Scientist: The target is the Phage-Barnase-EndoU-ColicinE5/D-RelE like nuclease 3 domain-containing protein from the TACK group.

Target sequence: MKDLAIYNILTINGACRETDRGAMKVRFSKRVLNHIVKRHPEVEAHVHKIAETVEYPEVIIRGTRGELKALKFYPALPIGPKYLVVVYREIHEEKVIITAYFTSNLAKIRGEIIWIK

Starting nanobody, numbered sequentially along the chain: EVQLVESGGRLVRTGGSLRLSCAASGRTLDNYLMGWFRQAPGKEREVVAAIIGSGGATYHADFVKGRFTISRDNAKNTVYLQMNSLKPEDTAVYYCAARGLRNMRNNNTDYWGQGTQVTVSS

Predicted starting complex, target first:
Amino acid sequence: MKDLAIYNILTINGACRETDRGAMKVRFSKRVLNHIVKRHPEVEAHVHKIAETVEYPEVIIRGTRGELKALKFYPALPIGPKYLVVVYREIHEEKVIITAYFTSNLAKIRGEIIWIK
Amino acid sequence: EVQLVESGGRLVRTGGSLRLSCAASGRTLDNYLMGWFRQAPGKEREVVAAIIGSGGATYHADFVKGRFTISRDNAKNTVYLQMNSLKPEDTAVYYCAARGLRNMRNNNTDYWGQGTQVTVSS
Repeated sequence: MKDLAIYNILTINGACRETDRGAMKVRFSKRVLNHIVKRHPEVEAHVHKIAETVEYPEVIIRGTRGELKALKFYPALPIGPKYLVVVYREIHEEKVIITAYFTSNLAKIRGEIIWIK
Repeated sequence: EVQLVESGGRLVRTGGSLRLSCAASGRTLDNYLMGWFRQAPGKEREVVAAIIGSGGATYHADFVKGRFTISRDNAKNTVYLQMNSLKPEDTAVYYCAARGLRNMRNNNTDYWGQGTQVTVSS
């Protein structure tokens, strides 16, 4: 298990929610969550998947402005099988979440692949 | 099951160009990671380029950046490697490979073609 991912994924003020699967392993600010849910309401019920995707991605893609996109496939969502895309930046040793959304269409995700599981 | 068939490998001169094709059959590869690998005699196989989705994110190894371009034609279920400014050190057997990105049950299964020979002469 990569202990690094829990503390380095989210540089966020305060706890948002504990997951049902354990003690407070993943946190990011309520402000960032509200922005994500406003733009992508389908993410609201799946907030714990944001940290999971950054910690255990299947692919990481670098965008042209240096942002990173972690991708993970979720086959059993109520909305059907989708990829979660989590957009973040690395600042020093921390991963700062920018946004997250579900998609079934990988062709629209642009950038350079920098890591593959 | 997925089957991959490479074509287009041949002898070319230094500075020349060549396009490799990888035709896939058995299922559509719309959410697969497709890639090109190469192996020269006495060397280990190395990744050359990869592509995810039609026209989406790509990878090119540093030793081929600016010279090789991976692309995909989803209608033909085919991946291409355009090879320009070829050098003798590009001489190798080139392999097409595919990995399913949603293979949660059976781990990621790699599919490989049988390879196509590219020879670059002085």

Colleague: Every structure and binding outcome here is computed, and none is measured.

Scientist: For predicted binding, is N31M in the binder's CDR1 an upgrade or a downgrade?

Colleague: Neither; it is a sideways move. Asn31 rests against target Tyr83, and the longer methionine also reaches target Phe73. As the pose shifts, binder Tyr59 replaces binder Ile52 against target Ile113. These changes bring no net benefit, so the starting design remains the current lead.

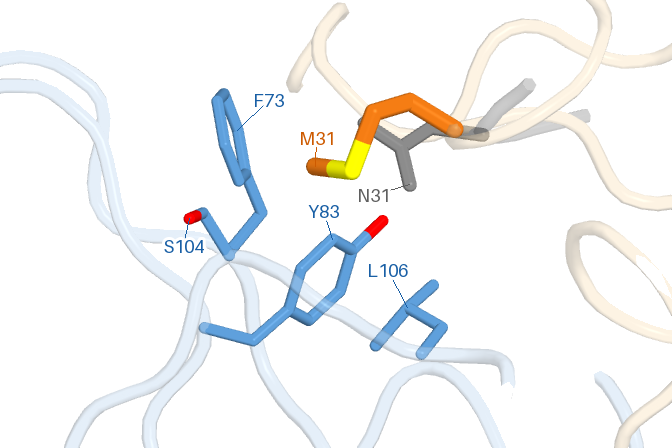
N31M is shown with the old side chain in gray, the new one in orange and target Phe73, Tyr83, Ser104 and Leu106 in blue. In every panel, a dashed line is a polar contact in that particular model; the discussion ignores those that don't recur across predictions.

Scientist: Should G55K in CDR2 be considered a gain-of-binding variant?

Colleague: No, it is predicted to lose binding. The backbone of Gly55 hydrogen-bonds to target Arg110, whereas the lysine variant cannot be placed reliably. The loop may need glycine's small size or backbone freedom here.

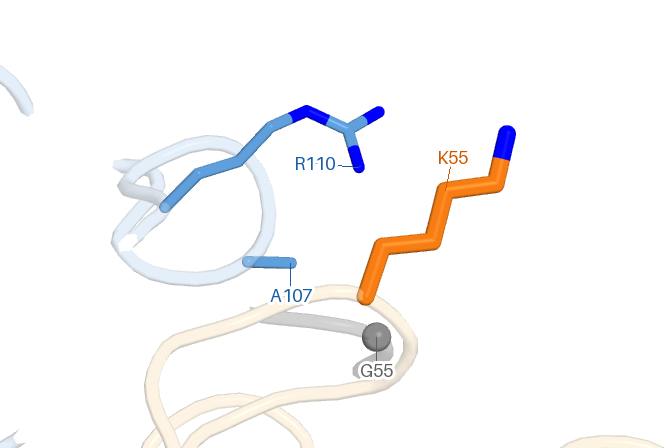
G55K is shown with target Ala107 and Arg110.

Scientist: Is binding impaired by D110P in CDR3?

Colleague: Not at all; predicted binding is enhanced, and this variant becomes the current lead. Neither aspartate nor proline keeps a steady contact with the target. The pose shifts and binder Met104 leaves target Pro75, which does not explain the gain. Proline may help by restricting the base of the loop.

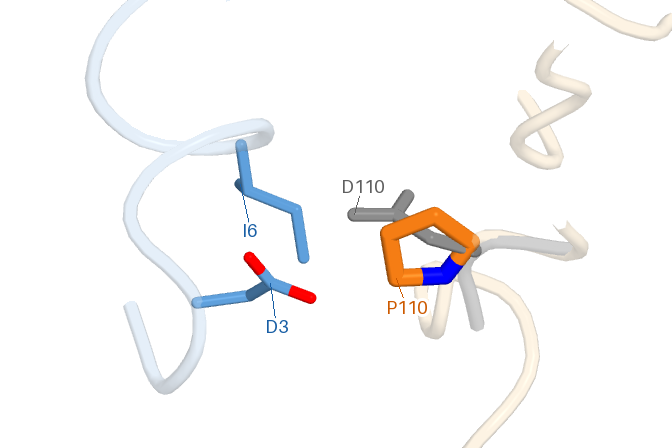
D110P is shown with target Asp3 and Ile6, with the old binder laid onto the new pose.

Scientist: Are S54V and N103W together expected to increase affinity?

Colleague: No; a decrease is expected. In CDR2, Ser54 grazes target Asn105 and Ala107, while valine holds no lasting contact. In CDR3, Trp103 keeps asparagine's packing against target Glu58 and adds target Lys117. However, the pose shifts and binder Leu101 loses its backbone hydrogen bond to target Tyr83. Either substitution could be responsible.

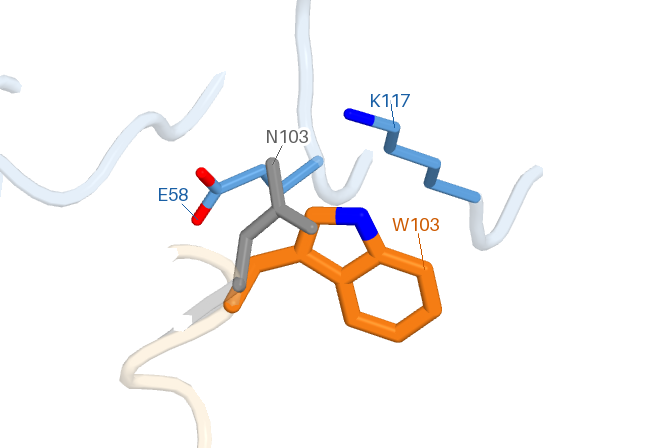
N103W is shown with target Glu58 and Lys117.

Scientist: Is the CDR2 pair G55Y and G56T an upgrade or a downgrade?

Colleague: A predicted downgrade. Gly55 lightly touches target Leu106 and Ala107, and Gly56 skims target Ala107, Ile109 and Arg110. With both replaced, no dependable pose emerges. An aromatic ring and a branched side chain may be too much for this turn, though their effects cannot be separated.

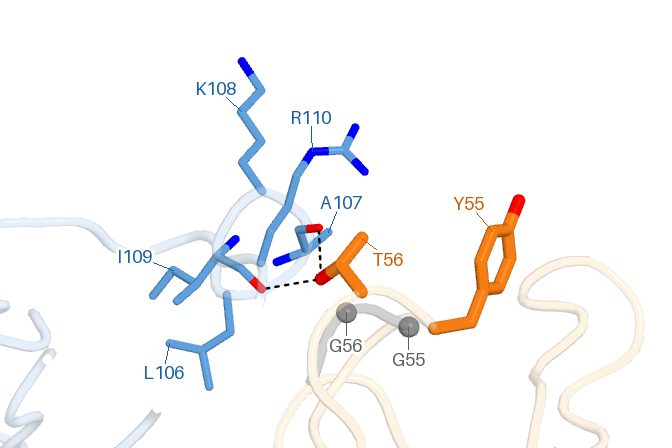
G55Y and G56T are shown with target Leu106 through Arg110.

Scientist: Should N103L count as a gain-of-binding variant?

Colleague: No, it loses binding in the prediction. Like tryptophan, leucine keeps the contact with target Glu58 and reaches target Lys117, while binder Leu101 stops packing against target Tyr83. Both hydrophobic replacements thus accompany a loss at Leu101, suggesting that the extra contact comes at a cost elsewhere in CDR3.

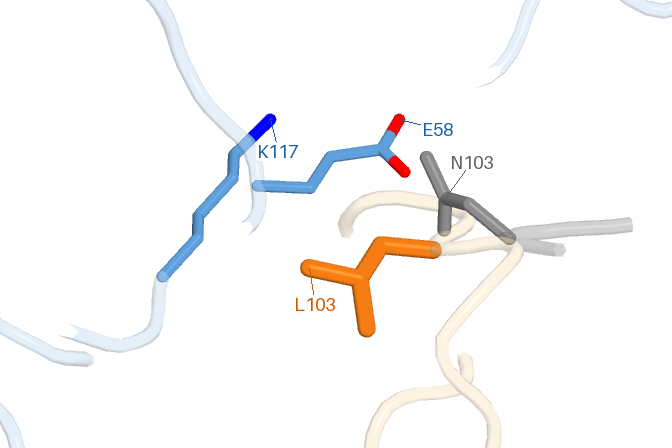
N103L is shown with target Glu58 and Lys117.

Scientist: Is binding impaired by G55A with A57I?

Colleague: Yes, it is predicted to be severely impaired. Gly55 brushes target Leu106 and Ala107. Ala57 nestles against target Ile61 and Ile113 and shares a backbone hydrogen bond with target Ile109. The variant has no trustworthy pose. Isoleucine may overfill alanine's space, the turn may need its glycine, or both.

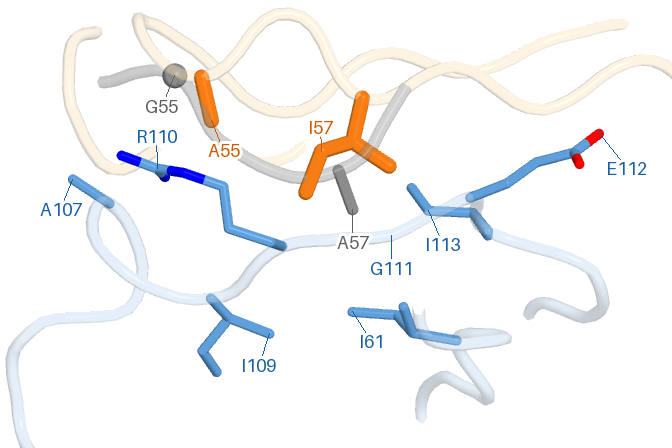
G55A and A57I are shown with target Ile61, Ala107 and Ile109 through Ile113.

Scientist: Is Y59V with P110N expected to increase affinity?

Colleague: No; a decrease is expected. Binder Tyr59 in CDR2 lies against target Ile12, while binder Pro110 has no stable contact. The new contacts are unknown because the variant's placement is uncertain. It gives up both an aromatic ring and a favorable proline, and either loss could matter.

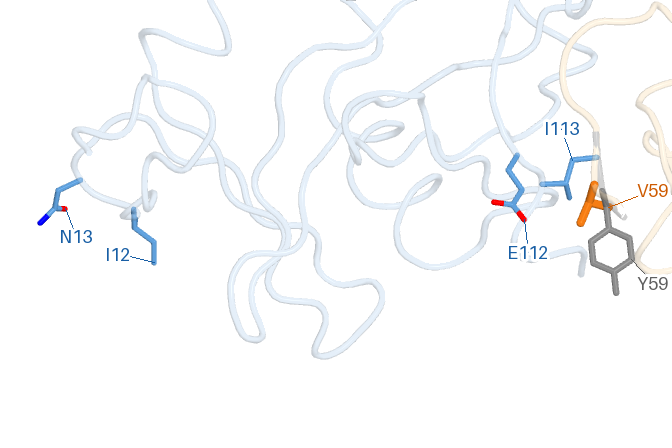
Y59V is shown with target Ile12, Asn13, Glu112 and Ile113.

Scientist: Is T58I with Y59F an upgrade or a downgrade?

Colleague: Neither; predicted binding is about the same, so the current lead still carries only D110P. Ile58 keeps threonine's hydrogen bonds to target Gly111 and Ile113. These run from backbone to backbone, which probably explains the tolerance. In a shifted pose, Phe59 meets target Ile113 in place of tyrosine's partner, target Ile12.

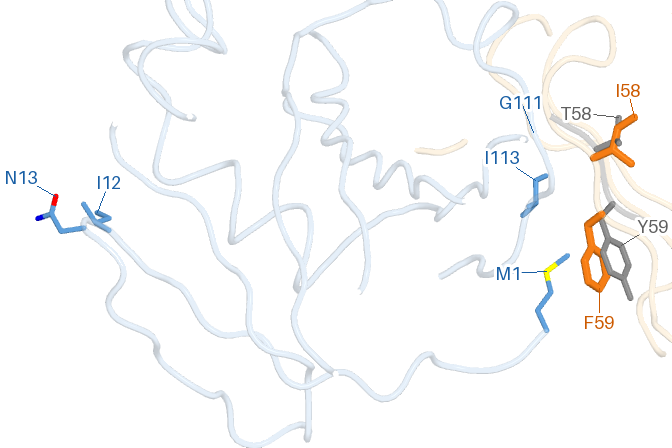
T58I and Y59F are shown with target Ile12, Asn13, Gly111 and Ile113.

Scientist: Should A57N be considered a gain-of-binding variant?

Colleague: No, modelled binding weakens. Asparagine hydrogen-bonds to the backbone of target Ile109 and Gly111 and still touches target Ile113. But alanine's backbone pairing with Ile109 and its packing against target Ile61 are gone, and the binder adopts a different pose. A small nonpolar side chain seems to suit this hydrophobic spot better.

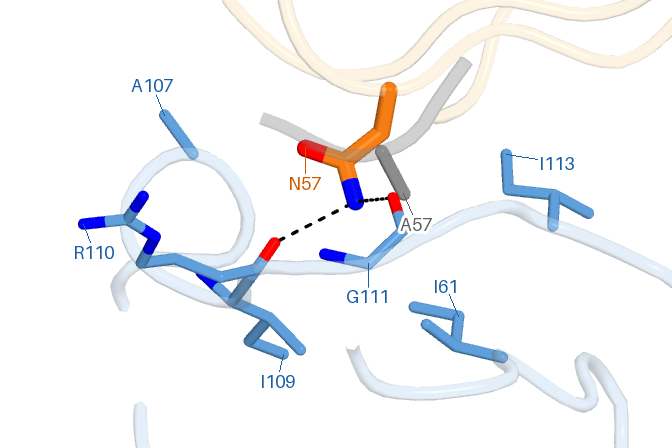
A57N is shown with target Ile61, Ile109, Gly111 and Ile113.

Scientist: Is binding impaired by L101F in CDR3?

Colleague: Yes, the prediction is that it is impaired. Leu101 both packs against target Tyr83 and hydrogen-bonds to it through the backbone. Phenylalanine keeps the packing and adds target Val59 and Leu106, but the pose shifts and the bond disappears. The larger ring may pull the loop out of position.

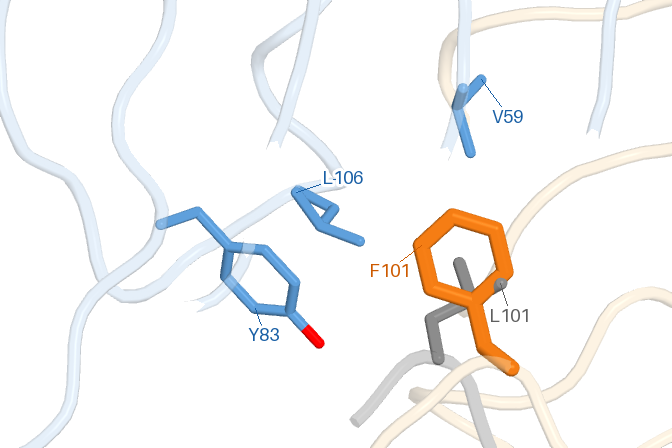
L101F is shown with target Val59, Tyr83 and Leu106.

Scientist: Are G100S and P110D, both in CDR3, expected to increase affinity?

Colleague: Yes, a large increase is expected, and this becomes the current lead. Neither position steadily contacts the target before or after. The pose shifts, binder Asn31 gains a hydrogen bond to target Tyr83 as binder Leu101 loses its own, and binder Met104 settles against target Glu58.

Scientist: Can the two substitutions be told apart?

Colleague: P110D restores the starting residue, so G100S alone separates this variant from the start and accounts for its advantage. Serine is less flexible than glycine and may steady a useful loop shape.

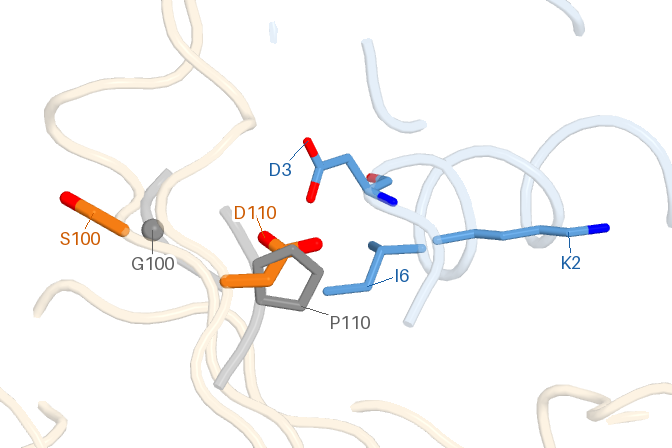
G100S and P110D are shown with target Lys2, Asp3 and Ile6.

Scientist: Is R105G in CDR3 an upgrade or a downgrade?

Colleague: A computed downgrade. Arg105 sits near target Lys72, another positive charge, while glycine only grazes target Lys117. Removing a repulsion ought to help, so the contacts do not explain this result. Glycine may leave the loop too loose.

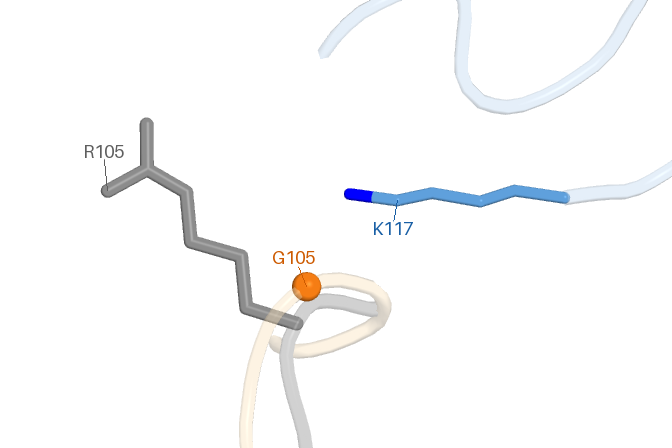
R105G is shown with target Lys117.

Scientist: Should G56S count as a gain-of-binding variant?

Colleague: No, it is predicted to lose binding. Gly56 skims target Ala107 and Ile109 through Gly111. Serine hydrogen-bonds to the target backbone at Ala107 and Gly111 and leans on target Arg110. Yet the pose shifts, binder Ile52 trades target Leu106 for Ile113, and binder Ala57 loses that same isoleucine. The new bonds apparently do not repay the disturbance.

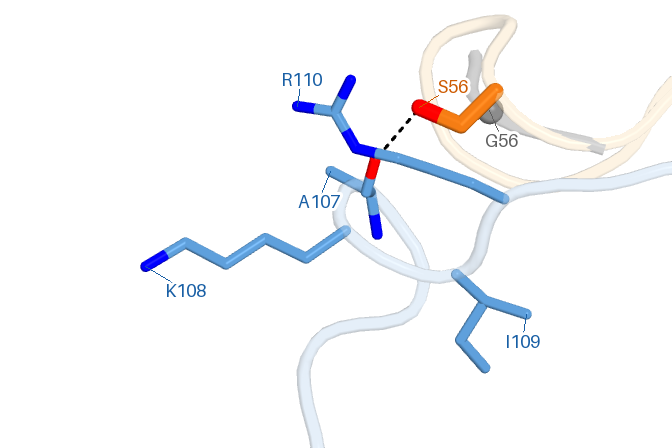
G56S is shown with target Ala107 through Arg110.

Scientist: Is binding impaired by S54G?

Colleague: No, predicted binding is preserved, and the current lead stays. Ser54 now packs against target Leu106 and Ala107 and hydrogen-bonds to the latter's backbone, whereas glycine hardly reaches Ala107. Binder Gly56 gains a backbone bond with target Gly111, and binder Ile52 replaces binder Ala57 against target Ile113. This rearrangement may offset the loss.

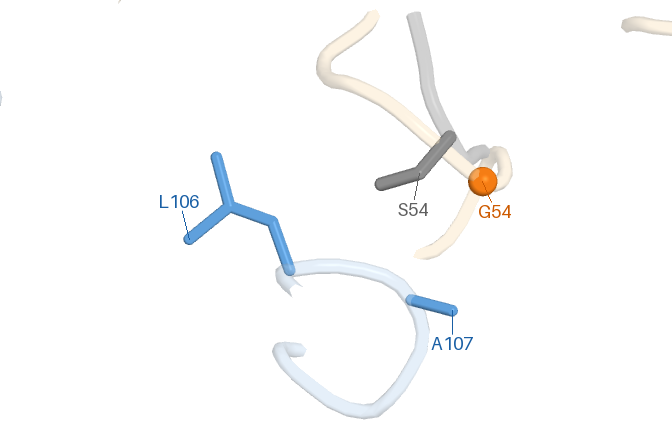
S54G is shown with target Leu106 and Ala107.

Scientist: Is Y59W expected to increase affinity?

Colleague: No; a large decrease is expected. In the current lead, Tyr59 just brushes target Asn13 and Ile113, while tryptophan presses against target Ile9 and Ile113. Binder Ile52 also gains target Ile113, and binder Gly56 gains a backbone bond with target Gly111, but binder Ser54 loses its bond to target Ala107. S54G loses that bond harmlessly, so the contacts explain little. The larger ring may simply fit poorly.

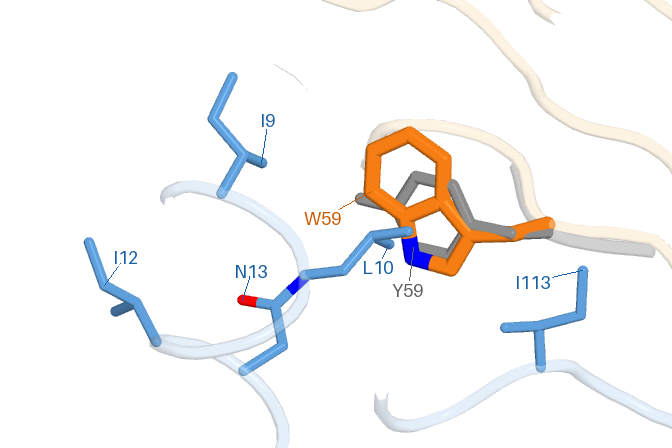
Y59W is shown with target Ile9, Leu10, Ile12, Asn13 and Ile113.

Scientist: Is R102V in CDR3 an upgrade or a downgrade?

Colleague: A large predicted downgrade. Both residues contact target Phe73, although the pose shifts, so no lost partner explains it. Arginine's long chain and flat, charged tip can lie along an aromatic ring, which short, branched valine probably cannot reproduce.

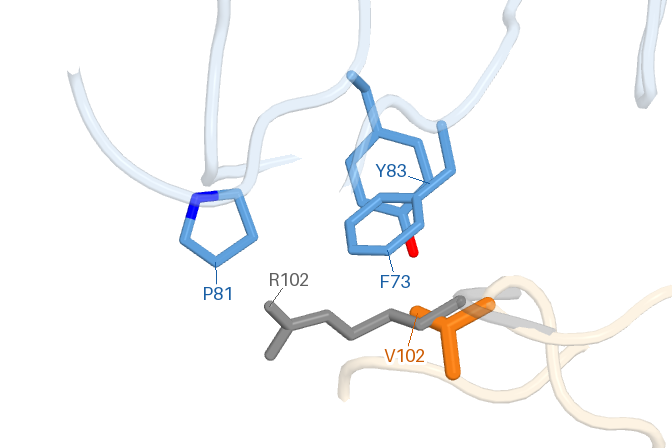
R102V is shown with target Phe73, Pro81 and Tyr83.

Scientist: With binder Ser100 in place, should D110P be considered a gain-of-binding variant?

Colleague: Yes, it is predicted to gain binding and becomes the current lead. Position 110 again has no steady target contact with either residue, but the rest of CDR3 engages more fully. Binder Met104 adds target Val59, binder Arg105 meets target Pro75, and binder Asn107 hydrogen-bonds to target Lys117. Proline helps in both backgrounds, consistent with an effect on loop shape.

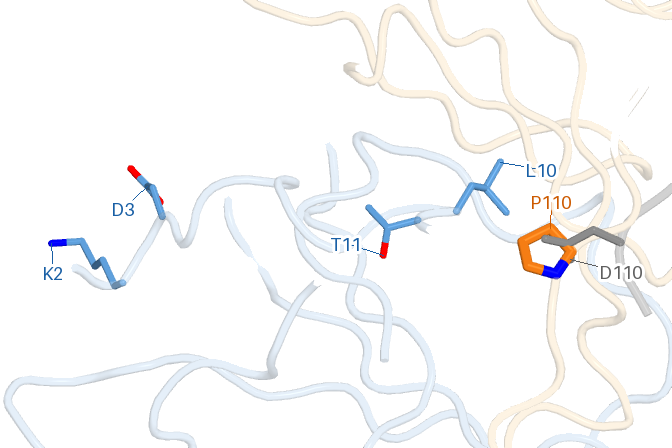
D110P is shown with target Lys2, Asp3, Leu10 and Thr11.

Scientist: Which design is best overall?

Colleague: The one carrying G100S and D110P. Its predicted binding is far better than the start's, and its interface is modelled with confidence.

Final sequence: EVQLVESGGRLVRTGGSLRLSCAASGRTLDNYLMGWFRQAPGKEREVVAAIIGSGGATYHADFVKGRFTISRDNAKNTVYLQMNSLKPEDTAVYYCAARSLRNMRNNNTPYWGQGTQVTVSS

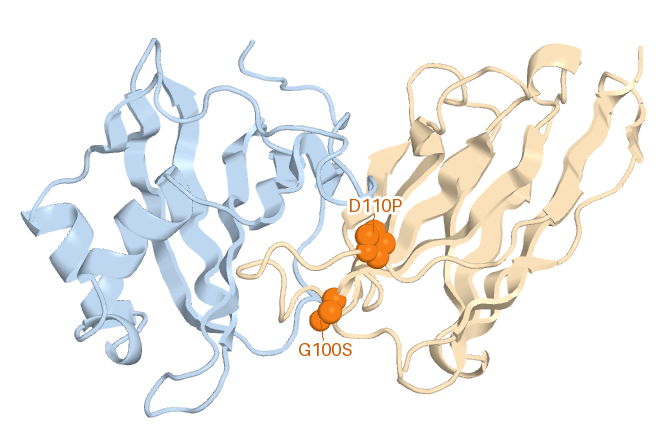
The whole final complex is shown with the target in pale blue, the binder in pale orange and the side chains that differ from the start as orange spheres.

Scientist: What does this target want from a binder?

Colleague: The predictions favor a CDR2 that pairs backbone to backbone with the target, through binder Ala57 to target Ile109 and binder Thr58 to target Gly111 and Ile113. That arrangement does best with glycines at binder positions 55 and 56, a small nonpolar residue at 57, and tyrosine or perhaps phenylalanine at 59. Around it, binder Ile52 and Leu33 cover target Leu106 and Ile116, and framework Lys65 forms a salt bridge with target Glu112.

At the target's aromatic patch, they favor binder Asn31 and Leu101 against Tyr83, and the binder's long Arg102 against target Phe73 and Pro81. Binder Met104, Arg105 and Asn107 extend the interface to target Glu58, Val59, Pro75 and Lys117, while binder Ser100 and Pro110 appear to support the loop indirectly.

They disfavor crowding the CDR2 turn, tryptophan at binder position 59, phenylalanine at 101, large hydrophobic residues at 103, and shortening Arg102 or Arg105. On this surface, an added contact often fails to improve predicted binding when it disturbs the neighbouring ones.